# Designing a minibinder for a bacterial acyl-CoA thioesterase

The target, a bacterial acyl-CoA thioesterase, has this sequence: MSHSISASVRLKVPYYDVDLMQVVWNGNYLKYFEVARQALFRECGLDLRHYLEEKKYVFPVIRSMIKHVRPLRVDDDFVCTAVLKEAKVKIVLEFEIKRISDGQVCAKGRSEQAALLLPEMEMAFKIPEEIQKALSGDRRPNGS

The starting binder is a 64-residue miniprotein: GFDFDEDDDGNMYSFDILEEFLSLLRKLKDGEITVEEAIAIAENEDVKLFFEKYPEEFKKIFKQ

The two are predicted to dock like this:
Amino acid sequence: MSHSISASVRLKVPYYDVDLMQVVWNGNYLKYFEVARQALFRECGLDLRHYLEEKKYVFPVIRSMIKHVRPLRVDDDFVCTAVLKEAKVKIVLEFEIKRISDGQVCAKGRSEQAALLLPEMEMAFKIPEEIQKALSGDRRPNGS
Amino acid sequence: GFDFDEDDDGNMYSFDILEEFLSLLRKLKDGEITVEEAIAIAENEDVKLFFEKYPEEFKKIFKQ
């Protein structure tokens, strides 16, 4: 099918993201994944705030998964990469955090987002077609 | 590319968080809490991030 869409962001672990052992605590990985997710949506030309304002749909994460491979520590520079896996029934993204200093994978993630209509709180059966098209559109980033 | 495999690498944590989202959304819809209170109550970071992303838009939708 189409090539996978992805985006990467470079981040640094701030002092307030770590526990007393100066290691990033688990919840803060979700913040890093969120930055990469927004970068991926931006690359696809999706403005979900505008979509919420115009169509009243939101796309909450309804399931998330984190794998901790190696710890990240305060002041580590890392790259967080989000890759689109699916966008039909749910938006499924996978994430990888790789430390820049040694190239080691420190964490992996996966998120599943569903479409929810507000204020009715109705779960959509599938992701709206416009968003499916933007996320899985016929793109060829490497001239294949 | 990289793979996410639920069974093989490192320590894995998995969360089904739909119930928390729906619970807080119902309280917002019913006027029981504000968006700021939803953020403060949220236990899962994905839920907290959801409400932090569009606070003014949620206020308009739920007439807060």

The site spans a target strand from I62 to H68, the neighboring sheet, helices bearing L30 and R49, and loops around P60 and P119. The binder lays its own strand alongside the target's and packs helices against the surrounding surface.

All structures and outcomes here are computed rather than measured, so every change in binding is a prediction. Substitutions are always in the binder, and each mutant is compared with the reference, the best design so far.

## The helices and the strand pairing

Is E45M likely to make the binder stickier? Yes, it is predicted to bind better. The glutamate in the binder's third helix lies against target L30 and K31, and methionine keeps both while also reaching G27. A flexible nonpolar chain plausibly suits this helix surface better than a charge. Elsewhere, binder Y13 meets target N26, while binder F4 and L22 lose contacts. E45M becomes the reference.

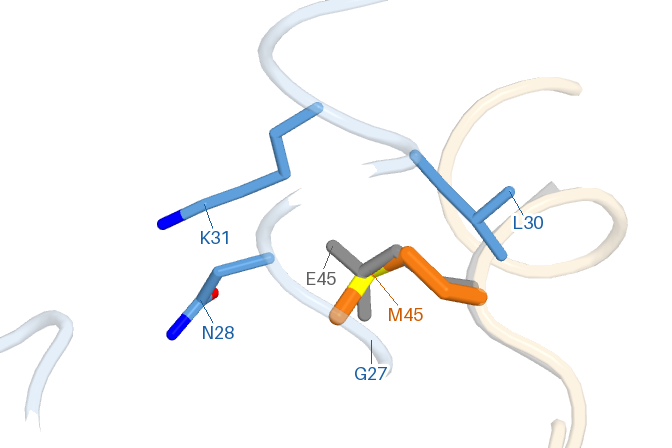
E45M beside target G27, L30 and K31, with the old side chain gray, the new one orange and target residues blue. In every panel, a dashed line is a polar contact in that particular model; a bond that most other predictions lack is treated as absent in the text.

In which direction does F15I/F50Y push predicted binding? Sharply downward. Binder F15 makes a backbone hydrogen bond to target S64 and rests on I66, and isoleucine loses both. In the third helix, Y50 keeps the contacts with target V58 and P60 and adds a hydrogen bond to the F59 backbone. Weakened strand pairing is the likelier cause, although the substitutions are not tested apart.

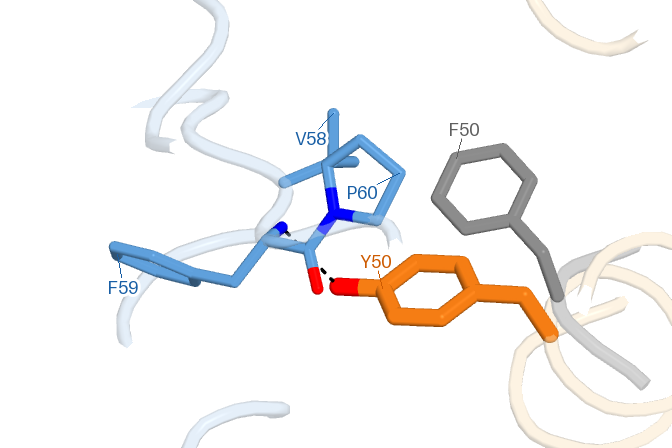
F50Y with target V58, F59 and P60.

Does D46F/I61D gain or lose affinity? It is predicted to lose a great deal, and the model cannot place it reliably. In the reference, binder D46 touches target L30 and V61 and hydrogen-bonds to S64, which phenylalanine cannot do. Binder I61, in the fourth helix, nestles among target L52, K56, L118 and P119, a largely nonpolar setting that probably disfavors aspartate.

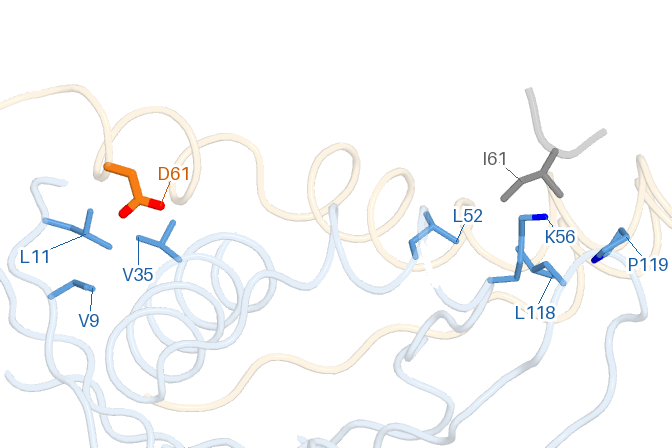
I61D laid onto the earlier pose, near target L52, K56, L118 and P119.

Is Y13F worth making? Not for binding, as no real change is expected. Either ring on the binder's strand lies against target N26 and H68, and the backbone bond to I66 persists. The hydroxyl appears dispensable, and the reference keeps tyrosine.

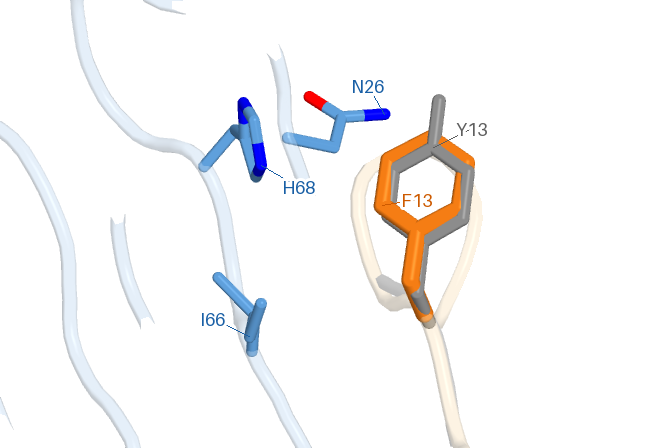
Y13F with target N26, I66 and H68.

Is L25H likely to tighten the grip? No, predicted binding falls steeply, with no dependable pose. Binder L25, in the first helix, leans on target M121. A rigid, polar histidine may fit that greasy contact poorly or disturb the binder's own packing.

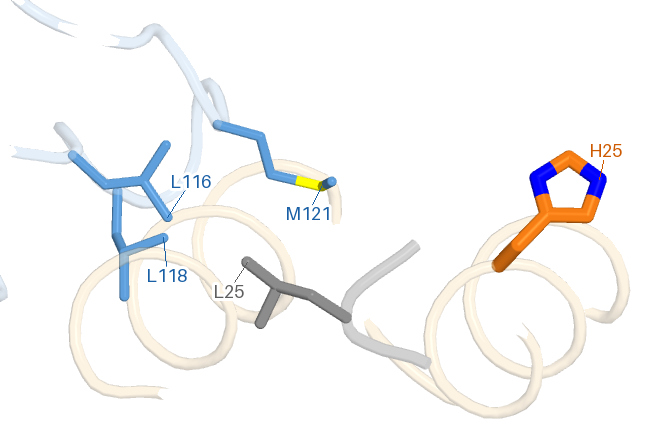
L25H laid onto the earlier pose, near target L116, L118 and M121.

Which way does E6P/Y13V/F15Y/K29E move predicted binding? Downward. In the binder's loop, P6 gains a contact with target M65, and Y15 preserves the strand pairing while adding packing on target L30 and S64. However, V13 no longer reaches target N26 or H68, and E29 lacks the lysine's hydrogen bond to the target P119 backbone. No single substitution can be blamed.

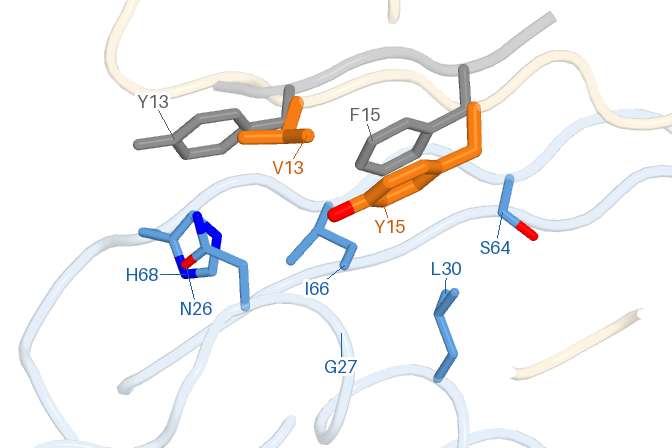
F15Y and Y13V with target N26, L30, S64, I66 and H68.

Does F15N/L22N/M45F/F50G gain or lose affinity? A large loss is predicted, and no trustworthy complex emerges. The mutant removes binder rings that cover target I66 and the V58/P60 patch, and glycine may also loosen the third helix. F45 puts a stiff ring where methionine meets target G27, while N22 replaces a leucine that only grazes target M121. The lost nonpolar surface is a plausible explanation.

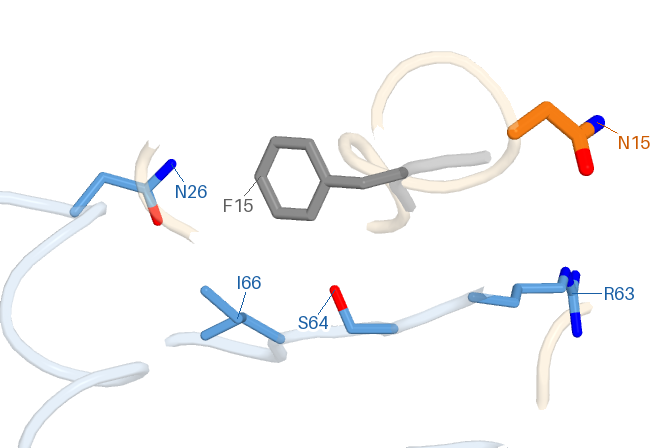
F15N laid onto the earlier pose, near target N26, R63, S64 and I66.

## The rim of the interface

Is D8Q/F62W worth trying? Probably not, since binding is predicted to fall. Binder D8, in a loop, touches target K67, whereas the neutral glutamine finds no lasting partner. W62, in the fourth helix, contacts the same target L118 and P119 as phenylalanine. Losing a negative charge beside the lysine may matter, and the larger ring brings no new partner.

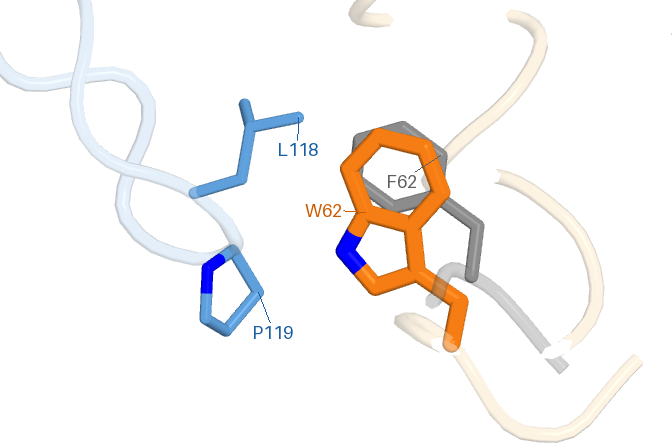
F62W with target L118 and P119.

Is Y54D likely to make the binder stickier? No, it is expected to be less sticky. This binder loop tyrosine rests on target R49 and L52, but aspartate keeps only R49, and binder E57 loses its salt bridge to that arginine. Despite the attraction of pairing an acid with a base, the spot seems to prefer a broad ring.

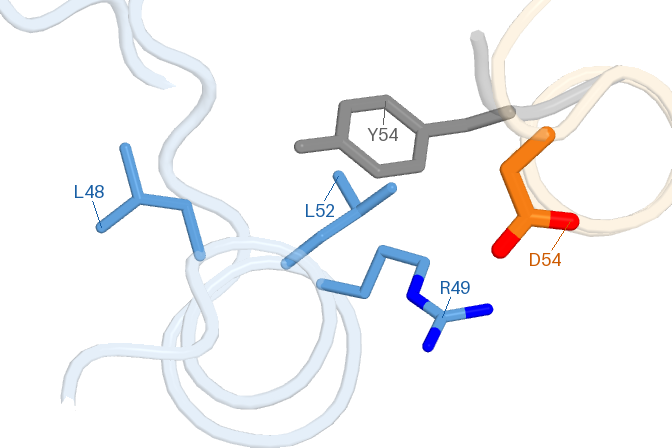
Y54D with target L48, R49 and L52.

In which direction does E6H/Y54W push predicted binding? It stays about level, so the reference stands. Neither residue at binder position 6 holds on to the target. W54 retains target R49 and L52 and adds L48, which is consistent with an aromatic ring being useful here and extra size offering little.

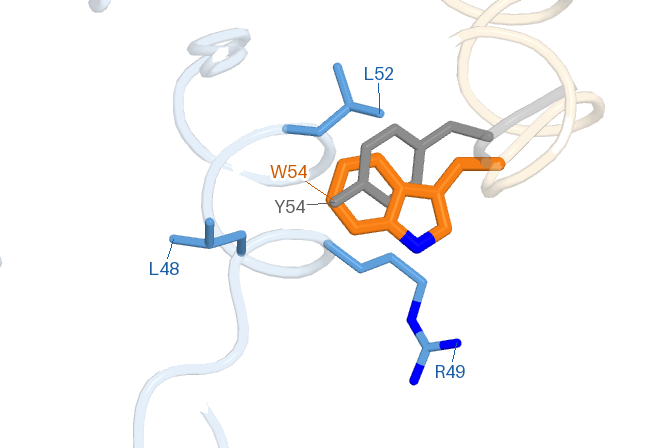
Y54W with target L48, R49 and L52.

## The strand and its flanking contacts

Does F15V/I17L/F21G/D46N gain or lose affinity? It is predicted to lose heavily, and its position on the target is uncertain. Valine shrinks the binder side chain over target I66, and glycine removes a first-helix ring covering target P60 and L116. The other changes are subtler, reshaping binder residue 17 beside target V61 to R63 and neutralizing residue 46 beside target S64. Losing two rings probably outweighs them.

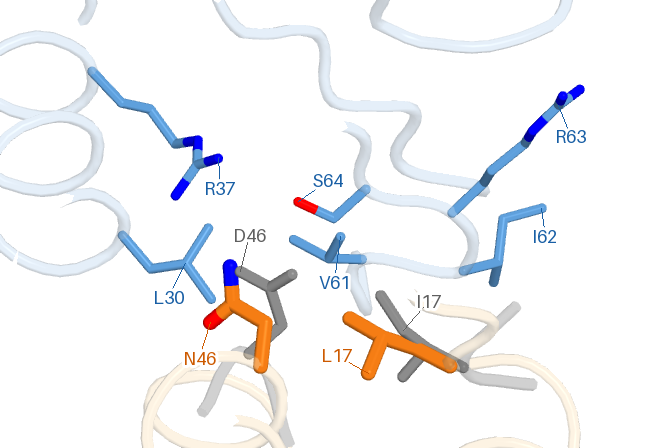
I17L and D46N laid onto the earlier pose, near target L30, V61, I62, R63 and S64.

Is Y13V/I17P worth making? Probably, yes, as a gain in binding is predicted. V13 gives up target N26 and H68 but keeps its backbone bond to I66. P17 still sits on target V61 and I62, though it loses R63 and the backbone bond to I62, and binder F15 now reaches target L30.

These contacts do not readily explain the gain. Valine favors strands and proline can stabilize the start of a helix, so the binder may hold its shape better. Valine also appeared in an earlier, unfavorable combination, and neither substitution can take sole credit. Both pass into the reference.

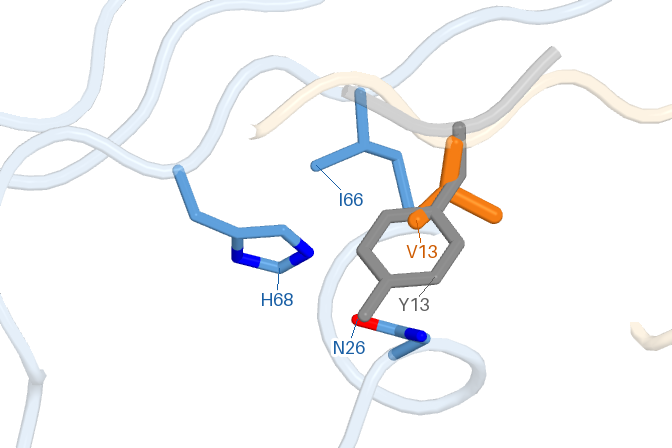
Y13V with target N26, I66 and H68.

Is M12E likely to strengthen the hold? No, predicted binding drops sharply and the pose becomes unreliable. Binder M12 lies across target M65 and K67 on the paired strand. Glutamate offers less nonpolar surface but could complement the lysine, so the old contacts alone do not account for so large a drop.

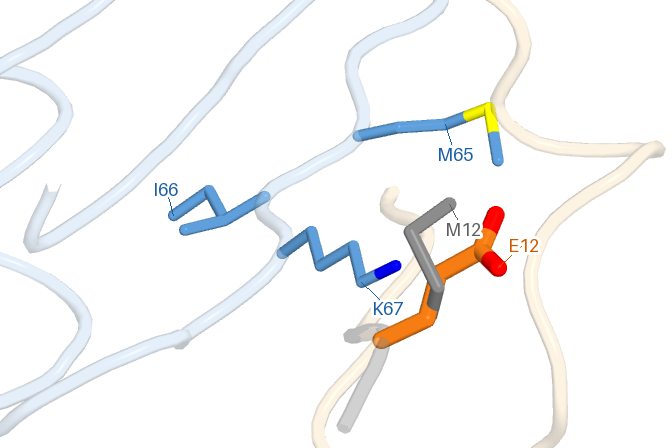
M12E with target M65, I66 and K67.

Which way does F2P/M12K/V13L/L25Q move predicted binding? Far downward, again without a convincing pose. Proline removes the binder ring that spreads over target T81, V83 and E94 to E96. K12 brings positive charge beside target K67, and Q25 puts a polar group against target M121. L13 alters a residue that contacts the target through its backbone. Several of these changes could contribute.

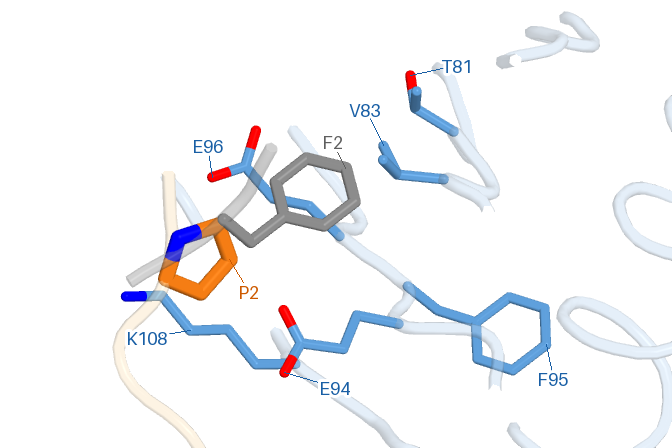
F2P with target T81, V83, E94, F95 and E96.

Does M12E/S14E/F50I/K53L gain or lose affinity? It is predicted to gain. E12 keeps target M65 and K67, while E14 turns a glancing contact into a salt bridge with target R63 and packing on M65. I50 still covers target V58 and P60. L53 trades a salt bridge with target E34 for a backbone hydrogen bond to R49.

M12E fared badly alone, so its effect evidently depends on its neighbors or the other changes. The new salt bridge may help, but it is not isolated. All four substitutions enter the reference.

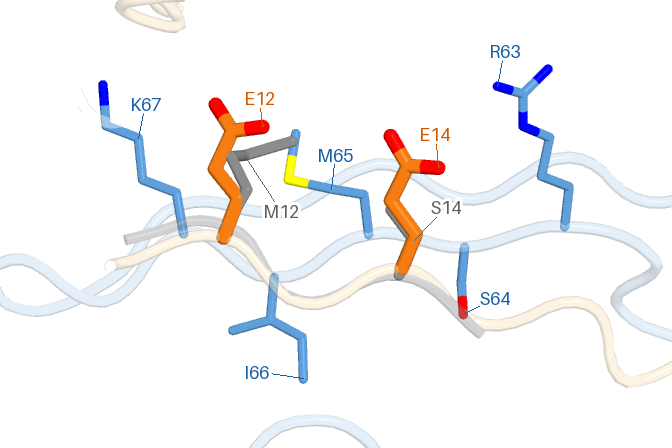
M12E and S14E with target R63, M65 and K67.

Is D5W/V13S/L22W/L53Q worth trying? Probably not, because weaker binding is predicted. W5 adds packing on target M65 and R110, S13 hydrogen-bonds to target N26 and H68, and W22 extends to target M123. Q53 keeps the backbone bond to target R49. Binder E12 and R26 lose their contacts with target M65 and M121, respectively, but the contacts leave the decline largely unexplained. More contacts need not mean a better design.

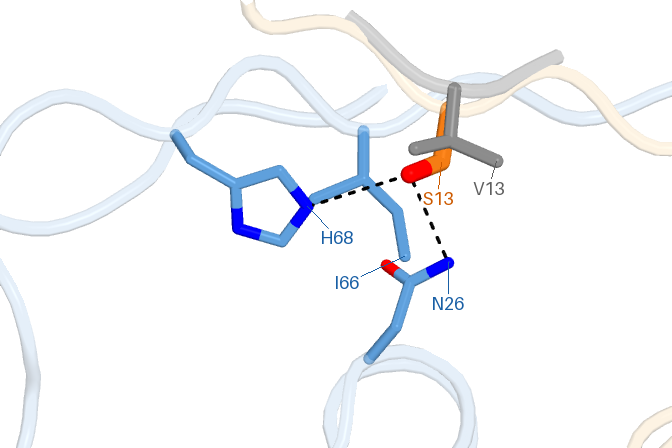
V13S with target N26, I66 and H68.

## What this target wants

The best design carries M12E/Y13V/S14E/I17P/E45M/F50I/K53L. It has a confidently modelled interface and is predicted to bind far better than the start: GFDFDEDDDGNEVEFDPLEEFLSLLRKLKDGEITVEEAIAIAENMDVKLIFELYPEEFKKIFKQ

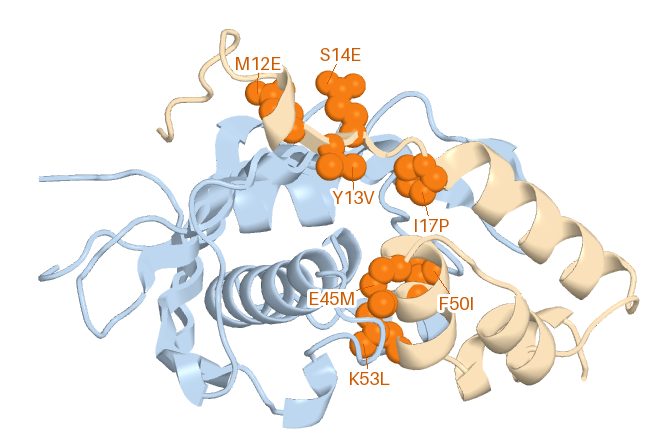
The complex, with the target pale blue, the binder pale orange and side chains that differ from the start as orange spheres.

The predictions favor a binder strand whose backbone at positions 11, 13 and 15 pairs with target H68, I66 and S64. Binder position 15 seems to need a ring, whereas valine suffices at 13, alongside proline at 17. Glutamates at 12 and 14, facing target K67 and R63, are favored as part of a combination.

Around the strand, the models favor nonpolar cover. Binder F2 and F4 lie on the target's sheet, M45 on its L30 helix, F21 and I50 around its P60, and L25 and I61 around its L118. An aromatic residue at binder position 54 suits target R49 and L52, with binder E57 supplying the salt bridge.

The predictions argue against polar replacements for binder L25, aspartate at 54 and M12E on its own. Less certainly, since these changes came in groups, they discourage removing the rings at 2, 15 and 21, putting bulk at 46 or placing a charge at 61.